# A nanobody against the ribonuclease P protein

The target is the ribonuclease P protein component from Desulfovibrionales.

Target sequence: MSRLAWNKERRLLRSPEFKACYEQGKKHFTRSFILFILKRSSPGPGIRLGLTVSKKMGHAVARNRIKRVVREYFRLHQFDFDLPLDVVVVPKRNLEAKQLTLALATEEFTPLLSRLRAEAAAS

Starting nanobody, numbered sequentially along the chain: EVQLVESGGGVVQPGGSLRLSCAASGFTYSWYLDSWVRQAPGKGPEWVSSISDDGGYIYYADSVKGRFTISRDNSKNTLYLQMNSLRPEDTALYYCAREGIELKEWEDKSSQGTLVTVSS

The two are predicted to dock like this:
């Protein structure tokens, strides 16, 4: 069982922070997702995650699977990418919820986050 | 009022070509992705292709790669789908969809559709 909690402070909810991410963040496209990523001025608590999963992605079960897999990826990697970033993840129409696994999320998110970590270290 | 209106459907023989257009108007929120979706008779919707707002990311379903080309003209606010080497299994109602965000709400609008029939 996980000893790592995904703290509420690591979640973007419905605040101006969500809006800032959409309006001021940099867009990143992967095969299955759009990520809006905004660097915070405050350093903690690392990556904060927001999810926007529209009704087009399917019924509640399908949408909940997408949320669960994406949240699990970020929970498991929260210390691998301890960066002051606000991240909103939006699945694209081509994502089939039944086919989404932690492995697929890793294939799509880890290269992006590794690059951002390297860029942050260089500045 | 947000509207998406497509055109260009019709009847064409196998091996033929068609170009679909989808004109957008009334959008007041930020949008990020346009898509073509098709629905064959008696089947569910099937995603065909998507293009990002800046044209930097273009994706195709495996079934249409190499035959279909998505594009857009931002000055006319119009999305296109060039369909070449058409096959009978491409027969479907084709519609476009636009996705974006207004006040953290994901907005997803779609058109009514234009019929493409590929038959002799």
């Amino acid at each position: 069982m996980s000893r790592l909690a995904w703290n509420k402070e690591r979640r973007l909810l419905r605040s101006p922070e969500f809006k800032a991410c959409y309006e001021q963040g940099k867009k990143h496209f992967t095969r299955s997702f759009i990520l809006f990523i905004l660097k915070r001025s405050s350093p903690g608590p690392g990556i904060r995650l927001g999810l926007t999963v529209s009704k087009k992605m399917g019924h509640a079960v399908a949408r909940n699977r997408i949320k669960r897999v994406v949240r699990e990826y970020f929970r498991l990697h929260q210390f691998d990418f301890d960066l002051p970033l606000d991240v909103v993840v939006v699945p694209k129409r081509n994502l089939e919820a039944k086919q989404l696994t932690l492995a697929l999320a890793t294939e799509e998110f880890t290269p992006l986050l590794s690059r951002l970590r390297a860029e942050a270290a260089a500045s | 009022e947000v509207q998406l209106v497509e055109s260009g459907g019709g009847v064409v023989q196998p091996g033929g070509s068609l170009r679909l257009s989808c004109a957008a108007s009334g959008f007041t929120y930020s949008w990020y992705l346009d898509s073509w979706v098709r629905q064959a008779p008696g089947k569910g919707p099937e995603w065909v292709s998507s293009i990002s707002d800046d044209g930097g990311y273009i994706y195709y379903a495996d079934s249409v790669k190499g035959r279909f080309t998505i594009s857009r003209d931002n000055s006319k606010n119009t999305l296109y789908l060039q369909m070449n080497s058409l096959r009978p299994e491409d027969t479907a109602l084709y519609y476009c969809a636009r996705e974006g965000i207004e006040l953290k709400e994901w907005e997803d609008k779609s058109s009514q559709g234009t019929l493409v029939t590929v038959s002799s």

All structures and all effects of sequence changes described here are computed predictions, not measurements.

## The first binding loop and its flank

The first trial makes the swap W31->F in the starting nanobody, which serves as the reference until a variant outranks it. Here W31 has no consistent contact with the target. Set against the reference, the variant is predicted to be a weaker binder, and it is set aside. It cannot be placed reliably on the target, so contacts do not explain the loss.

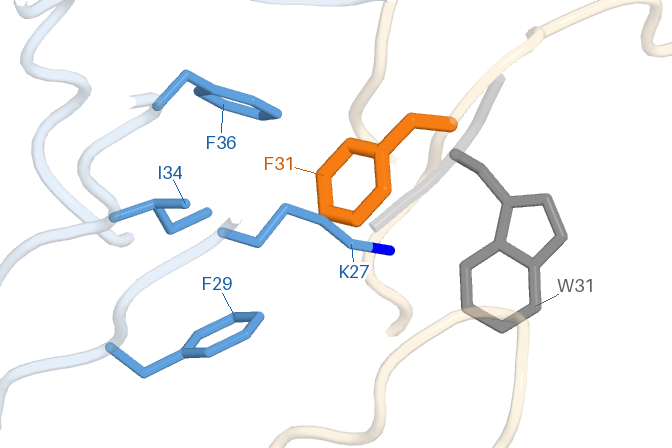
The W31->F swap, with the old side chain in gray, the new one in orange, and target residues K27, F29, I34 and F36 in blue. These views use one predicted model apiece and draw its polar contacts as dashes; the text goes by what most predictions agree on, which may be fewer bonds.

The swap S35->E replaces a serine that only grazes target R93. Predicted binding is higher, and the variant becomes the reference. E35 lies against R93 and forms a salt bridge with it. The longer, acidic side chain probably helps in this setting by reaching a positive charge that serine cannot balance.

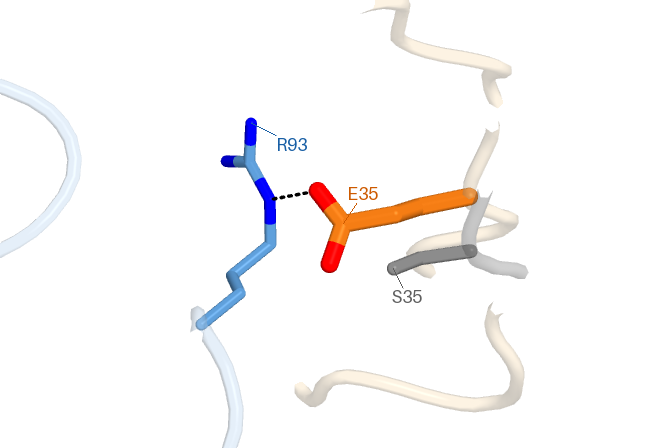
The S35->E swap beside target R93.

## The third and first loops

In the nanobody's third loop, K104->G removes a lysine that rests against target K19. The modelled interaction is strengthened, and the swap is carried forward with E35. G104 lightly touches target K19, Y22 and E23, while binder E105 gains a hydrogen bond to target S15 and binder Y59 stops packing against target R31. Glycine may relieve repulsion between the two lysines, or let the loop settle closer to the target's helix.

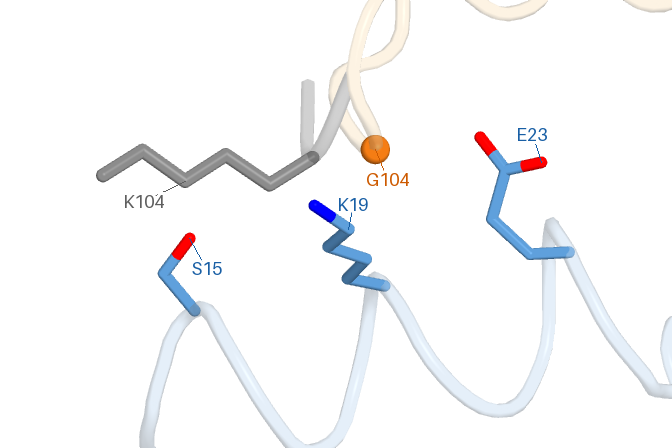
The K104->G swap with target S15, K19 and E23.

The next trial, W31->Y, changes a tryptophan that now lies across target K27, F29 and F36. Compared with the reference, the variant is expected to be a far weaker binder, so W31 stays. No dependable binding position emerges. A single ring, with or without a hydroxyl, probably covers these strand residues less well than tryptophan's double ring.

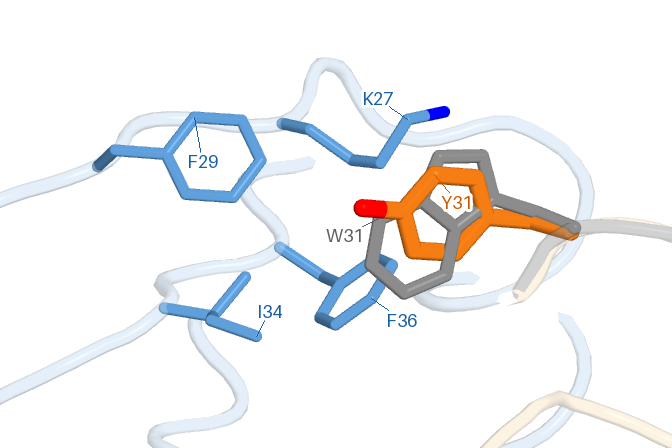
The W31->Y variant laid onto the reference pose, with target K27, F29, I34 and F36.

The swap D108->N neutralizes an aspartate that, in this reference, only brushes target S54 and R93. Computed binding is much lower, and D108 is retained. The variant has no well-defined placement. Since asparagine is nearly the same size as aspartate, the likely cause is the loss of negative charge near R93, which can act even without close contact.

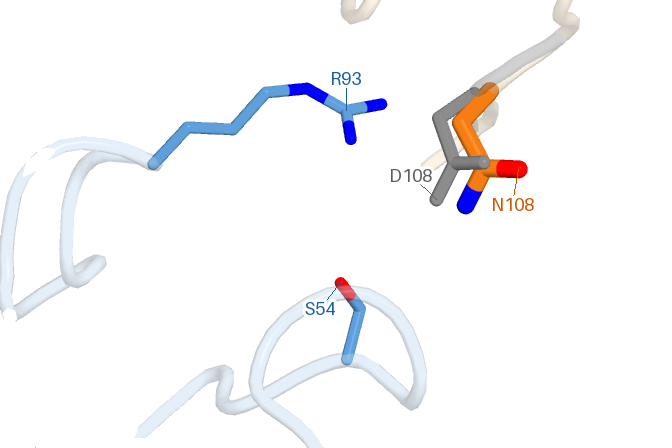
The D108->N variant laid onto the reference pose, with target S54 and R93.

With G104->Q, a side chain returns to the position where glycine skims target K19, Y22 and E23. The predicted interaction is greatly weakened, and glycine stays. No reliable complex is obtained. Neutral glutamine and positive lysine both rank below glycine, which suggests that space or backbone flexibility matters here, beyond any effect of charge.

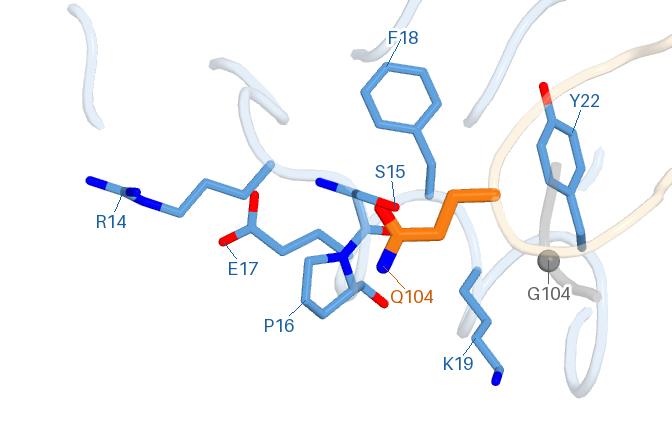
The G104->Q variant laid onto the reference pose, with target R14, S15, P16, E17, F18, K19 and Y22.

One position earlier, L103->D replaces a leucine in marginal contact with target K19 and E23. The variant is predicted to bind more strongly than the reference and takes its place. D103 forms a salt bridge with K19, although it also sits near the like charge of E23. Elsewhere, binder D108 regains the salt bridge to target R93 that it has in the starting design, and binder Y59 trades a hydrogen bond to target R31 for packing against target K92. The new charge pairs plausibly outweigh the repulsion.

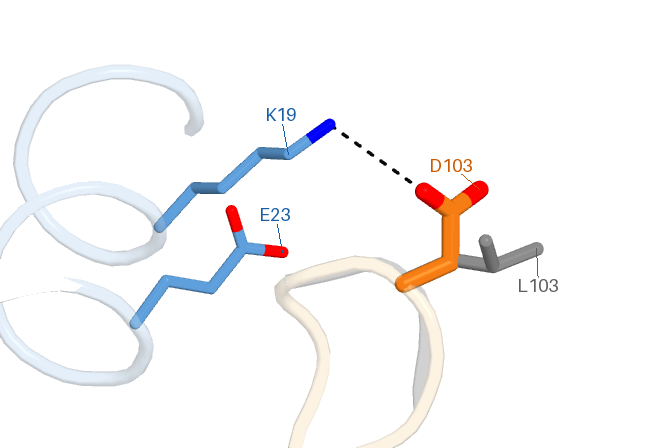
The L103->D swap with target K19 and E23.

The swap W106->L shrinks a tryptophan that spans target Y22, F36, T52 and V90. Modelled binding is much lower, so W106 is kept. Leucine reaches Y22, T52 and V90 but misses F36. Binder Y59 also leaves target K92, while binder D108 gains a salt bridge to target K56. This largely nonpolar patch between helix and strands appears to need the breadth of a large aromatic side chain.

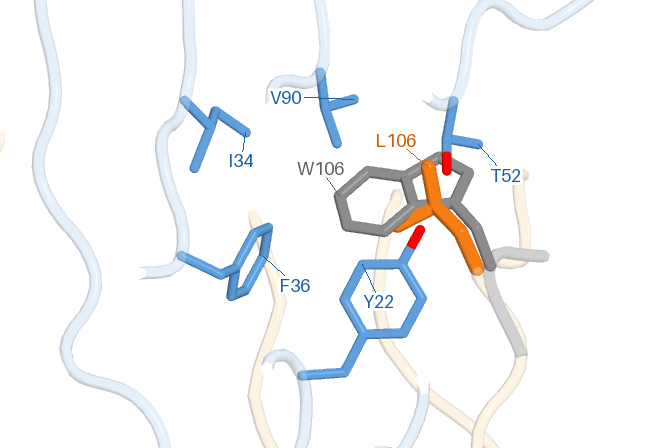
The W106->L swap with target Y22, I34, F36, T52 and V90.

The swap D108->K reverses the charge of the aspartate now paired with target R93. The computed interaction is greatly weakened, and the reference stands. The variant finds no convincing position on the target. Lysine would bring a positive charge toward target R93 and K56, and together with the asparagine result this points to a need for an acid.

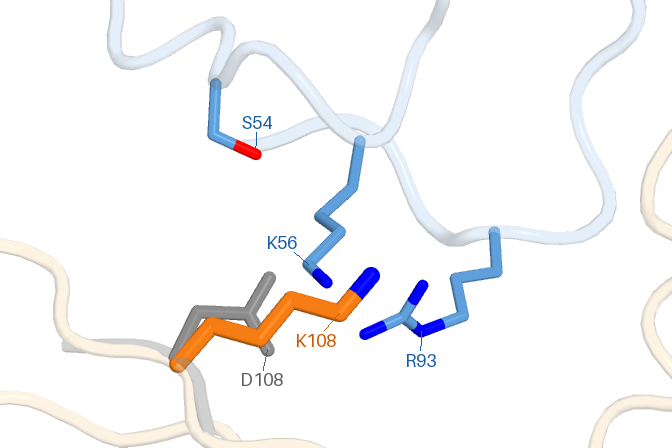
The D108->K variant laid onto the reference pose, with target S54, K56 and R93.

## The target's strands and R93

The swap W31->Y is tried again in the reference carrying D103, where W31 covers target K27, F29, I34 and F36. The variant is predicted to be a far weaker binder and is dropped. Its placement is again uncertain. The added salt bridges in the third loop apparently cannot make up for a smaller ring in the first.

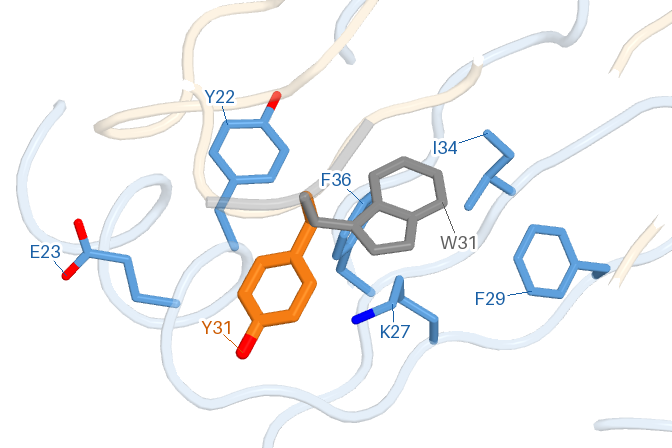
The W31->Y variant laid onto the reference pose, with target Y22, E23, K27, F29, I34 and F36.

The swap E35->S restores the starting serine in place of a glutamate that lies along target R93 and pairs with its charge. Predicted binding is about steady, and the reference keeps E35. Serine makes only faint contact with R93, and binder D108 loses its salt bridge to that arginine too. The contacts do not explain why these losses cost so little. The earlier advantage of glutamate seems to depend on the rest of the sequence.

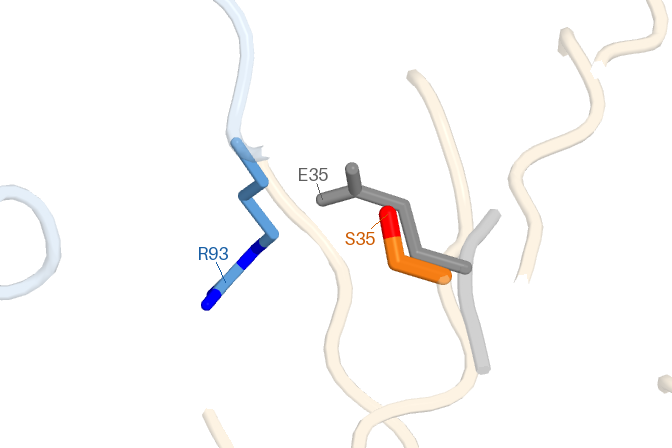
The E35->S swap beside target R93.

## Aromatic and aliphatic contacts across the loops

In the nanobody's second loop, Y57->E replaces a tyrosine that rests on target F29 and K92 and hydrogen-bonds to the latter. The modelled interaction is greatly weakened, so Y57 remains. Glutamate still touches F29 but loses both contacts with K92, and binder Y59 shifts from K92 to F29. A nearby lysine does not guarantee a salt bridge, and the ring probably supplies a flat surface that glutamate lacks.

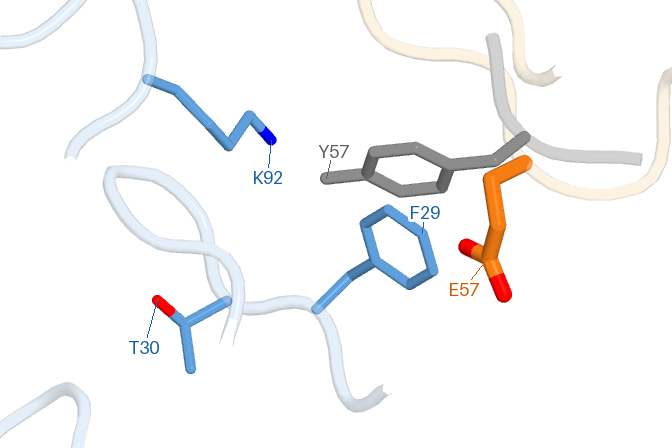
The Y57->E swap with target F29, T30 and K92.

The swap I101->L moves the branch point of a third-loop side chain that sits against target Y22 and F36. Relative to the reference, the variant is expected to bind far more weakly, and it is not kept. Leucine touches the same residues, but binder Y59 loses its contact with target K92 and binder E105 its hydrogen bond to target S15. The local contacts do not account for the drop, though the altered shape may shift how the nanobody sits.

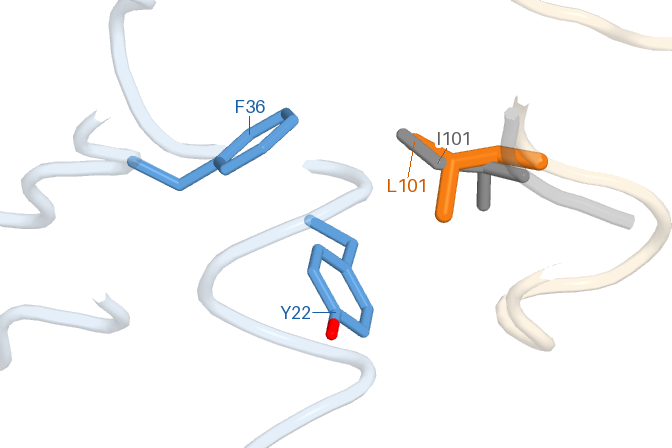
The I101->L swap with target Y22 and F36.

The swap Y59->F removes the hydroxyl from a tyrosine that leans on target K92. Computed binding is lower, and tyrosine stays. Phenylalanine lies against target R31 and N94 instead. The hydroxyl may help orient the ring among these polar loop residues, although it makes no evident hydrogen bond to the target in the reference.

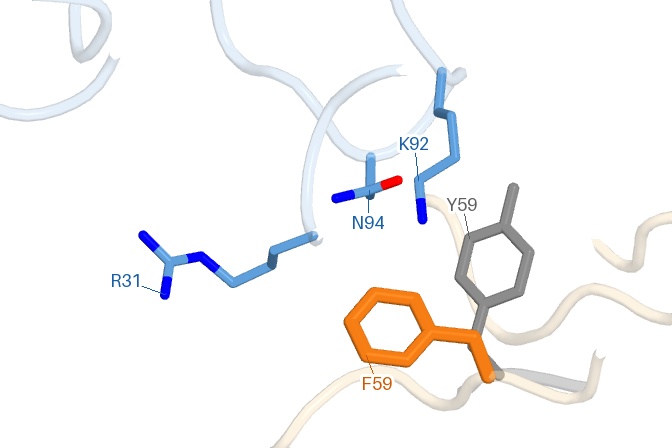
The Y59->F swap with target R31, K92 and N94.

With W31->V, a small branched residue replaces the tryptophan covering target K27, F29, I34 and F36. The predicted interaction is greatly weakened, and the reference is unchanged. Valine keeps only K27 and F36, and binder E105 loses its hydrogen bond to target S15. Binder L33 and S52 now touch target K92 and F29, respectively, and binder D53 forms a salt bridge with target K27. These scattered gains seem a poor substitute for one broad ring system.

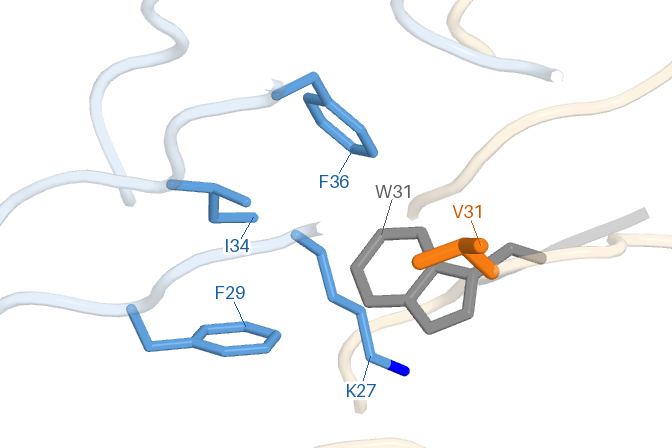
The W31->V swap with target K27, F29, I34 and F36.

The swap I101->M puts a flexible, unbranched chain where isoleucine meets target Y22 and F36. Modelled binding is much lower, so I101 is retained. The variant gives no trustworthy arrangement from which to read contacts. Taken with leucine, it suggests that hydrophobicity alone is insufficient and that branching next to the backbone matters.

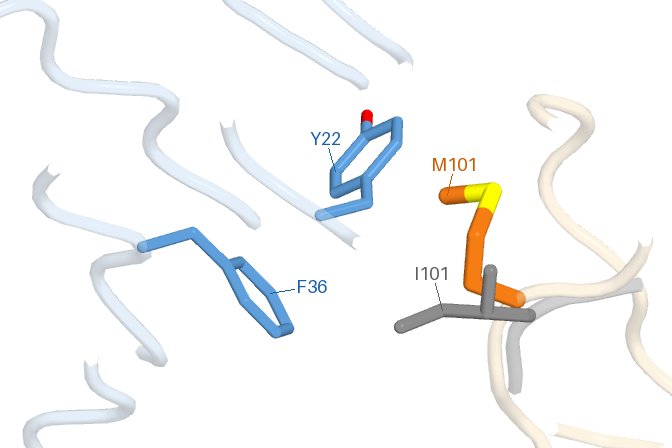
The I101->M swap with target Y22 and F36.

## The interface as a whole

The best design in the series carries S35->E/L103->D/K104->G. It is predicted to bind far better than the starting nanobody, and its interface is modelled with confidence.

Final sequence: EVQLVESGGGVVQPGGSLRLSCAASGFTYSWYLDEWVRQAPGKGPEWVSSISDDGGYIYYADSVKGRFTISRDNSKNTLYLQMNSLRPEDTALYYCAREGIEDGEWEDKSSQGTLVTVSS

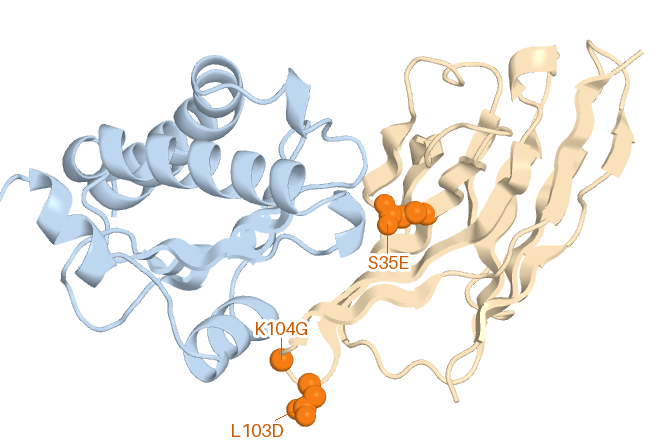
The whole final complex, with the target in pale blue, the binder in pale orange, and the side chains that differ from the start as orange spheres.

The predictions favor large, well-fitted nonpolar side chains over the target's strands and adjoining helix. Binder W31 covers target K27, F29, I34 and F36, while binder W106 covers target Y22, F36, T52 and V90. Binder I101 also meets Y22 and F36, where neither leucine nor methionine matches it. Tyrosines at binder positions 57 and 59 are favored against target K92, with Y57 also reaching target F29.

Around this core, the predictions favor acids facing the target's positive charges: binder D103 toward target K19, and binder D108 toward target R93. Binder E35 also pairs with R93, although serine does about as well in the final sequence. Beside the helix, glycine is preferred at binder position 104, where the backbone hydrogen-bonds to target E23.

The changes to avoid, by these predictions, are shrinking either tryptophan, reshaping I101, neutralizing or reversing D108, placing a long side chain at 104, trading the Y57 ring for an acid, and removing the Y59 hydroxyl.